Researcher: The target is bacterial ribosome-binding factor A.

Target sequence: METTRQNKISRLIQKELSEIFLLQTKAMNGVLVSVSAVRISPDMSIARVYLSVFPSEKSQEIVKNINDNMKSIRFELGTRVRHQLRIIPELKFFVDDSLDYVERIDELLKK

Starting minibinder: SQYAKDLVRRRRKVISLARELRDAIMSGASLEEIESVADRLTNHSNIYTMMTKFVLQLLRENQ

The two are predicted to dock like this:
Amino acid sequence: METTRQNKISRLIQKELSEIFLLQTKAMNGVLVSVSAVRISPDMSIARVYLSVFPSEKSQEIVKNINDNMKSIRFELGTRVRHQLRIIPELKFFVDDSLDYVERIDELLKK
Amino acid sequence: SQYAKDLVRRRRKVISLARELRDAIMSGASLEEIESVADRLTNHSNIYTMMTKFVLQLLRENQ
Repeated sequence: METTRQNKISRLIQKELSEIFLLQTKAMNGVLVSVSAVRISPDMSIARVYLSVFPSEKSQEIVKNINDNMKSIRFELGTRVRHQLRIIPELKFFVDDSLDYVERIDELLKK
Repeated sequence: SQYAKDLVRRRRKVISLARELRDAIMSGASLEEIESVADRLTNHSNIYTMMTKFVLQLLRENQ
């Protein structure tokens, strides 16, 4: 369970990364990237960022490209939050598959 | 289409979170728990709104 400070930092990172990705949507060739969740490590050295890609079939390709550009994204995050965080965590980006899990359960129940 | 499937899946998540929020309030859950569910509901609702606007823009571009 995350502490109140971890939760506040996670929400801040989620807000700012969401804005960064929204501004970059046109450069992503007709793909929308959204931040579904951010989980920060207890020592605040790493933030795990879960991304929803629309359309979802491009998720793996897009998330890989985002990870390849992590340092640039982290730099932009840092400029936005430098007055709130002394140390900007490393970012690791993952495909959010939580909706796929729900769909798989639905299929097993023959909805 | 994949767009339609993705929209349905996101909407189901939003509905599920709205129900979870209602249940947390009705059961007298802690403020921390209620705030957590409300934050997740807000985030997924915003994502759904962005997806809807994105689809509309794609449709306009195909005129």

Every structure and binding outcome here is computed, not measured.

The first round is D6I. In binder helix 1, D6 lies against target F54 and hydrogen-bonds to target S56, including its backbone. Is the predicted effect on affinity positive, negative or null?

Modeller: Negative, so the starting design remains the template, our best so far. No reliable pose emerges, plausibly because isoleucine's side chain cannot hydrogen-bond.

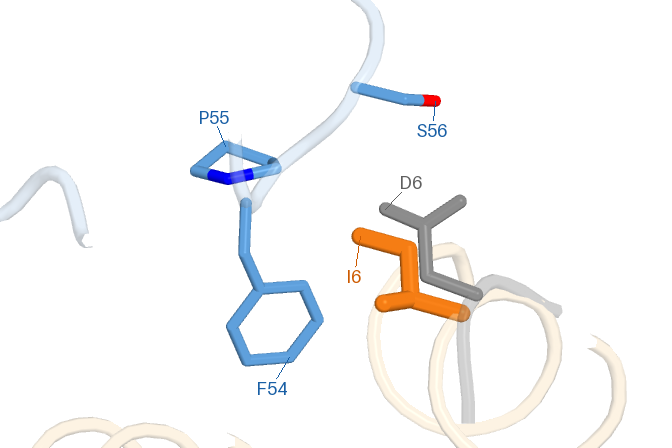
D6I laid onto the template's pose, with the old side chain gray, the new orange, and target F54, P55 and S56 blue. Throughout, dashed lines are the polar contacts of just the one model drawn; some don't hold up in repeat predictions, and the text doesn't count them.

Researcher: Binder Q57, in helix 2, has no lasting target contact. What does Q57S do to the complex's strength?

Modeller: Nothing notable is predicted. Serine also stays free, although binder Q2 gains contact with target P55, and binder Y3 with target G30.

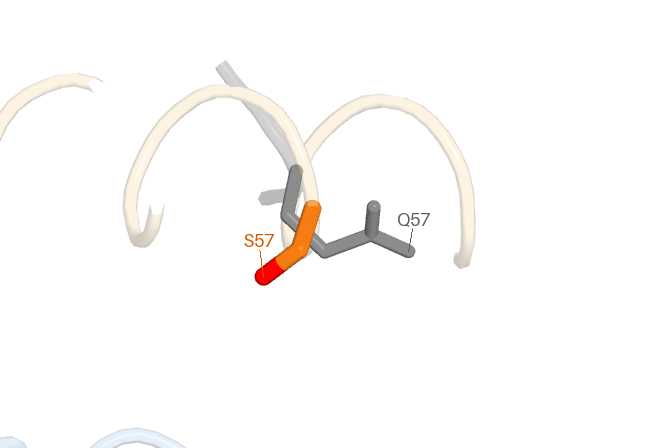
Q57S, with no target residue near enough to draw.

Researcher: In helix 2, I47 touches target S34 and M51 touches target F54. Would one expect I47E+M51R to bind less well than the template?

Modeller: Yes, weaker binding is expected, with no convincing placement. Burying charges may be costly, but neither edit is isolated.

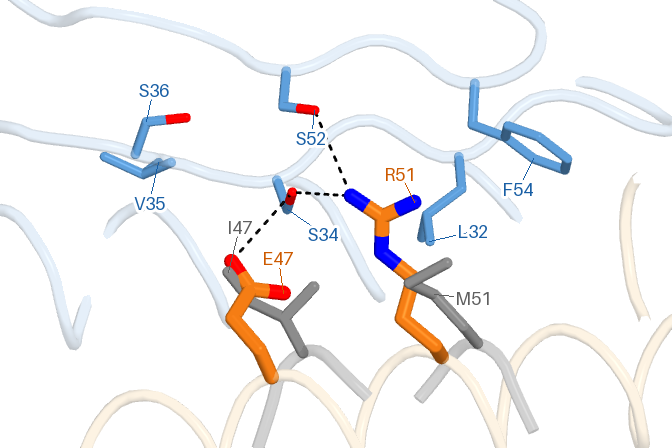
I47E+M51R beside target S34, S36 and F54.

Researcher: R9D+M51I replaces that methionine and helix 1's R9, which touches target L99 and forms salt bridges with D100 and E103. Which way does affinity move?

Modeller: Down, in the prediction, and the pose is uncertain. Those target acids probably repel aspartate, though M51I may contribute.

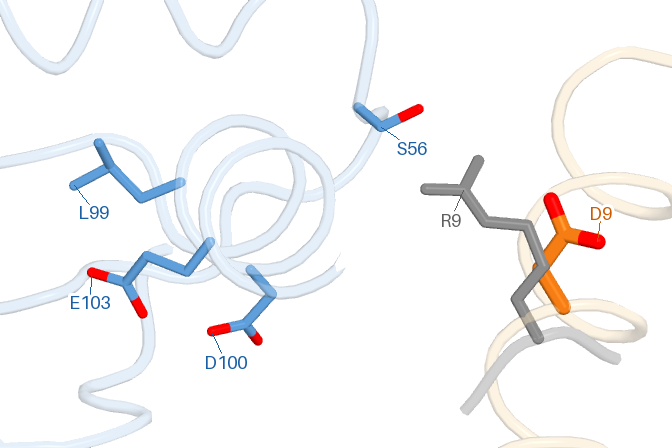
R9D near target L99, D100 and E103.

Researcher: Helix 1's R12 pairs with target D106. What does R12L do to binding strength?

Modeller: Little, as modelled, so R12 stays. Leucine meets target I105 and L108, perhaps offsetting the lost salt bridge with nonpolar contact.

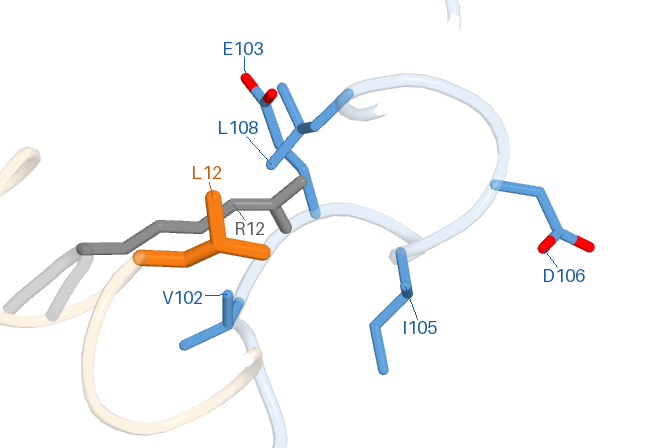
R12L near target I105, D106 and L108.

Researcher: Helix 1's R10 hydrogen-bonds to target S52, while helix 2's F54 nestles among target T25, G30, V31, L32 and F54. Should R10F+F54W bind less well?

Modeller: Yes, weaker binding is anticipated, without a dependable pose. Tryptophan may crowd that pocket, or the lost hydrogen bond may matter.

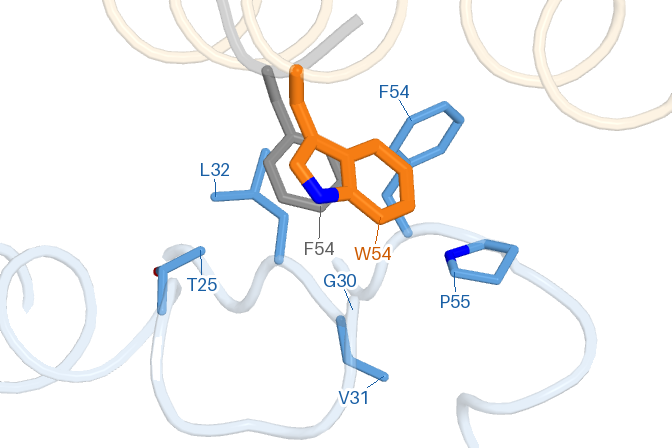
F54W among target T25, G30, V31, L32 and F54.

Researcher: F54N changes that binder phenylalanine alone. Is the effect positive, negative or null?

Modeller: Negative for predicted affinity, with no settled placement. Small, polar asparagine presumably cannot fill the largely nonpolar pocket as the ring does.

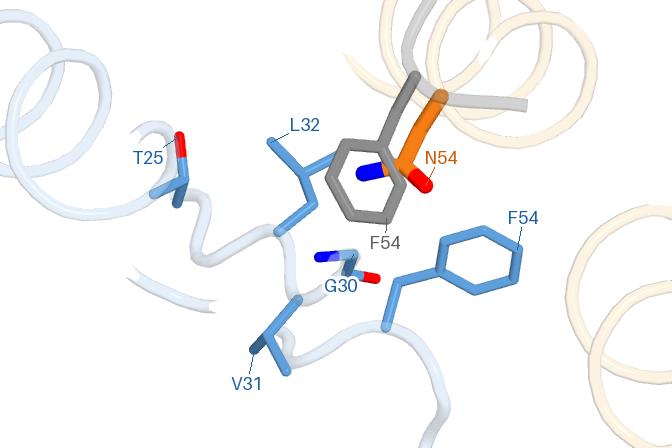
F54N among target T25, V31, L32 and F54.

Researcher: D6S replaces the binder aspartate that bonds to target S56. What does it do to the complex?

Modeller: It is predicted to weaken it, leaving the pose unresolved. Serine can hydrogen-bond, but may lack the necessary reach or charge.

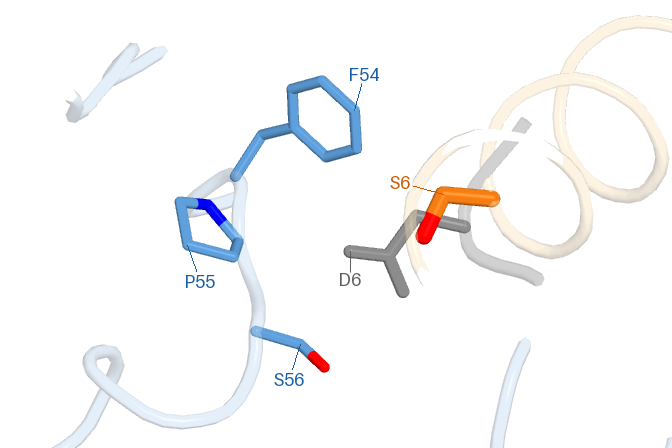
D6S beside target F54, P55 and S56.

Researcher: D6Y+R9Y replaces the binder's partners for target S56, D100 and E103. Would one anticipate poorer binding?

Modeller: Yes, that is the prediction, and no trustworthy pose appears. Bulky, neutral tyrosines probably reproduce those polar interactions poorly, though their effects cannot be separated.

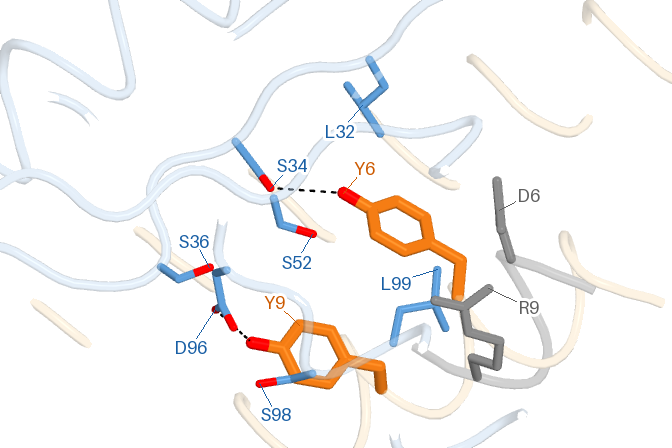
D6Y+R9Y with target S34, S52, D96 and L99.

Researcher: M51Q changes the binder methionine resting on target F54. What is its effect on affinity?

Modeller: Positive, as computed, and M51Q joins the template. Glutamine touches target L32 as well as F54. Binder L7 also reaches target F54, Q2 meets target P55, and Y3 bonds to target G30's backbone. A slender side chain with a neutral, polar tip may help both helices settle.

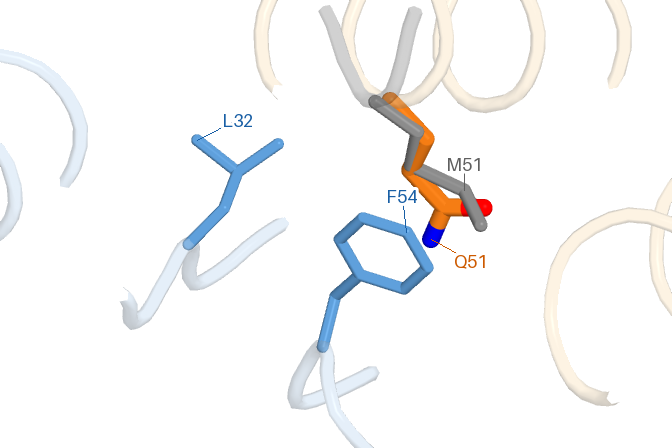
M51Q against target L32 and F54.

Researcher: Helix 1's K13 leans on target L99. What does K13L do to the complex?

Modeller: It strengthens it in the prediction and is carried forward. Leucine contacts target S98, L99 and V102, a largely nonpolar helical patch that likely prefers it to charged lysine.

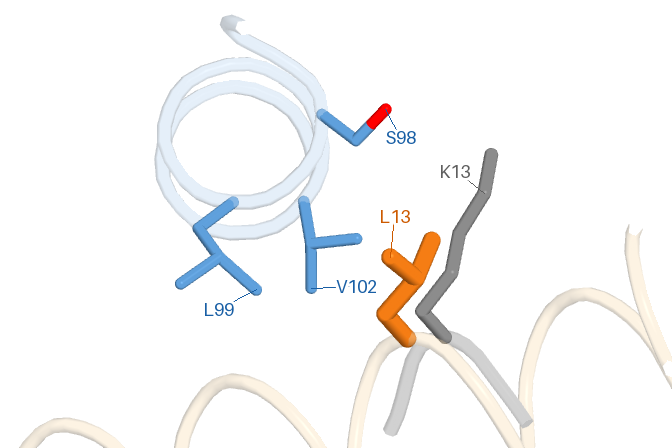
K13L against target S98, L99 and V102.

Researcher: Binder R10 now touches target L99 besides bonding to S52, while helix 2's R40 has no stable partner. Should R10E+R40K bind less well?

Modeller: Yes, weaker binding is expected. E10 loses the hydrogen bond and only grazes target L99, and K40 stays free. An acid near target D96 is the likelier cause, though it is not tested alone.

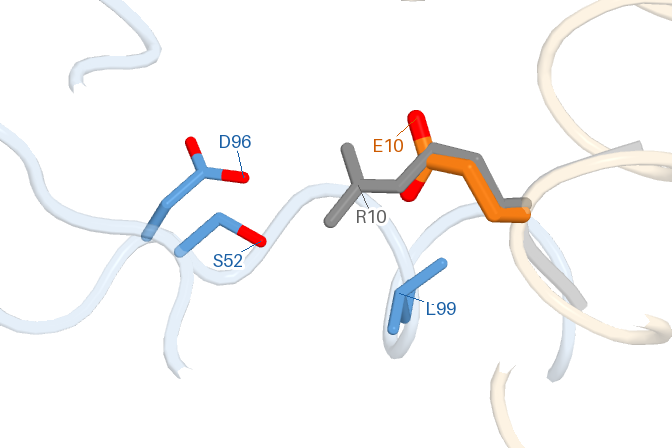
R10E near target S52, D96 and L99.

Researcher: R9E replaces the binder arginine bridging to target D100 and E103. Is the effect positive, negative or null?

Modeller: Negative for modelled affinity. Glutamate still touches target L99, but the salt bridges vanish, suggesting that positive charge is what matters here.

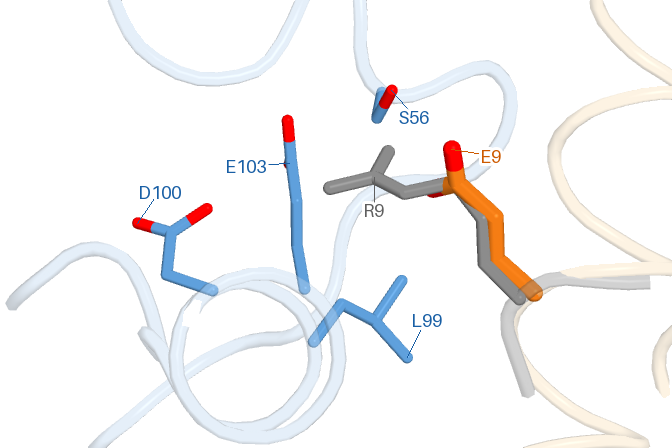
R9E near target L99, D100 and E103.

Researcher: Helix 2's H44 just brushes target S36, D96 and S98. What does H44T do to binding strength?

Modeller: Nothing notable is predicted, so H44 stays. Threonine makes no persistent contact, and binder L13 loses target V102. Position 44 seems peripheral.

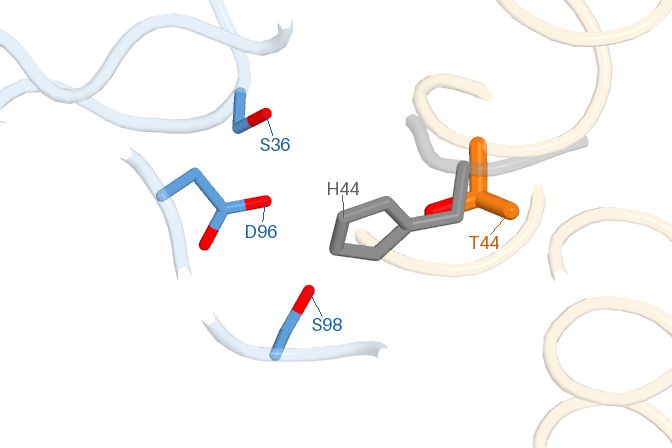
H44T near target S36, D96 and S98.

Researcher: R10H+D39E alters the binder arginine at target S52 and L99, plus helix 2's salt bridge to target R11. Would one anticipate weaker binding?

Modeller: No, comparable binding is anticipated, and the template stands. E39 keeps the bridge, while H10 retains only target L99. The bond to target S52 therefore looks dispensable.

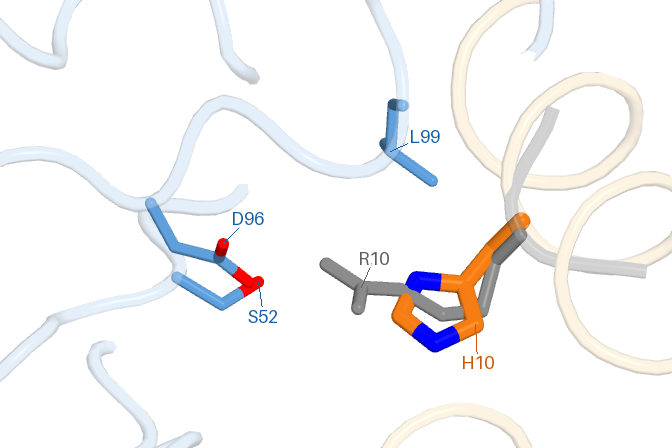
R10H near target S52, D96 and L99.

Researcher: Binder I47 now rests on target S34 and S36. How does I47T affect affinity?

Modeller: Negatively, in the prediction. Threonine merely skims target S34. Although these strand residues are polar, covering them apparently takes isoleucine's nonpolar bulk.

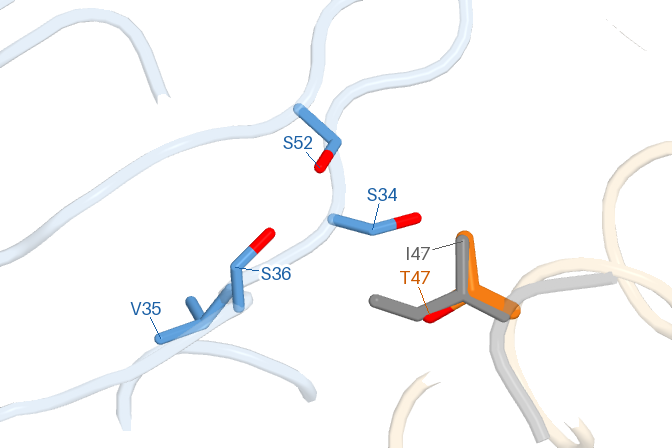
I47T beside target S34, V35 and S36.

Researcher: Helix 1's S16 lacks a regular partner. Helix 2's N43 hydrogen-bonds to target Q14 and the backbone of target S36. What does S16F+N43T do to the complex?

Modeller: It is predicted to strengthen it, and both edits enter the template. F16 lies against target Y101 and V102, while T43 touches target S36 without the hydrogen bonds. Added nonpolar burial could explain the gain, but neither edit can be credited alone.

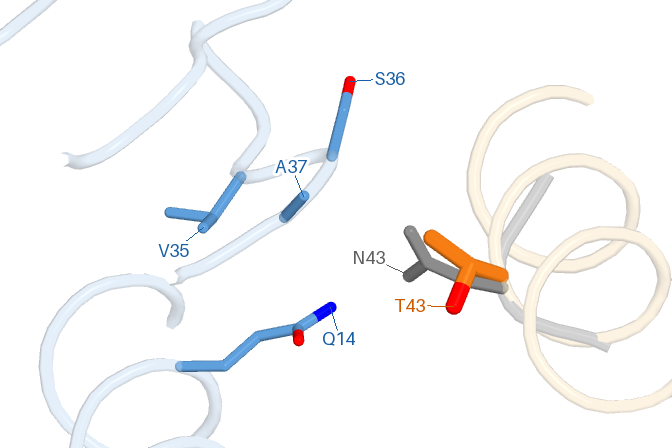
N43T near target Q14, V35 and S36.

Researcher: In helix 1, Q2 touches target P55 and E57, and L13 touches target S98, L99 and V102. Should Q2M+L13F bind less well?

Modeller: No, similar binding is expected, and neither edit is kept. F13 has leucine's partners, while M2 retains only target E57. Binder R9 loses a hydrogen bond to target S56, and F16 loses target Y101. Extra bulk seems to add nothing in this pairing.

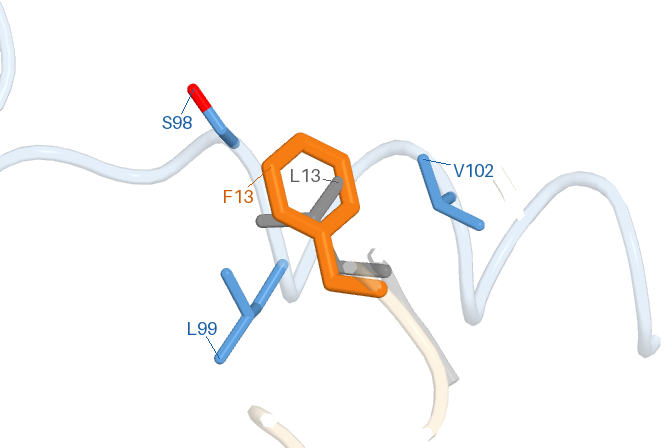
L13F against target S98, L99 and V102.

Researcher: Which design ranks highest overall?

Modeller: The one carrying K13L+S16F+N43T+M51Q, which has a confidently predicted interface and ranks far above the start.

Its sequence: SQYAKDLVRRRRLVIFLARELRDAIMSGASLEEIESVADRLTTHSNIYTMQTKFVLQLLRENQ

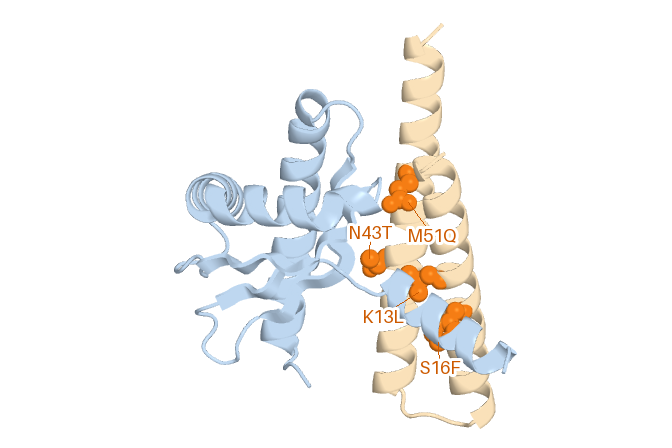
The final complex, with the target pale blue, the binder pale orange and side chains differing from the start as orange spheres.

Researcher: What does this target want from a binder?

Modeller: On helix 1, the predictions favor aspartate at 6 for target S56, arginine at 9 for target D100 and E103, and nonpolar side chains at 13 and 16 along the target helix around V102. On helix 2, they favor isoleucine at 47 over target S34 and S36, glutamine at 51 beside target L32 and F54, and phenylalanine at 54 in the adjoining pocket. Binder F16 and T43 are supported only as a pair.

Binder positions 12, 44 and 57 look more tolerant. The predictions argue against replacing binder D6, putting small polar residues at 47 or 54, and placing an acid at 9 or, less certainly, at 10.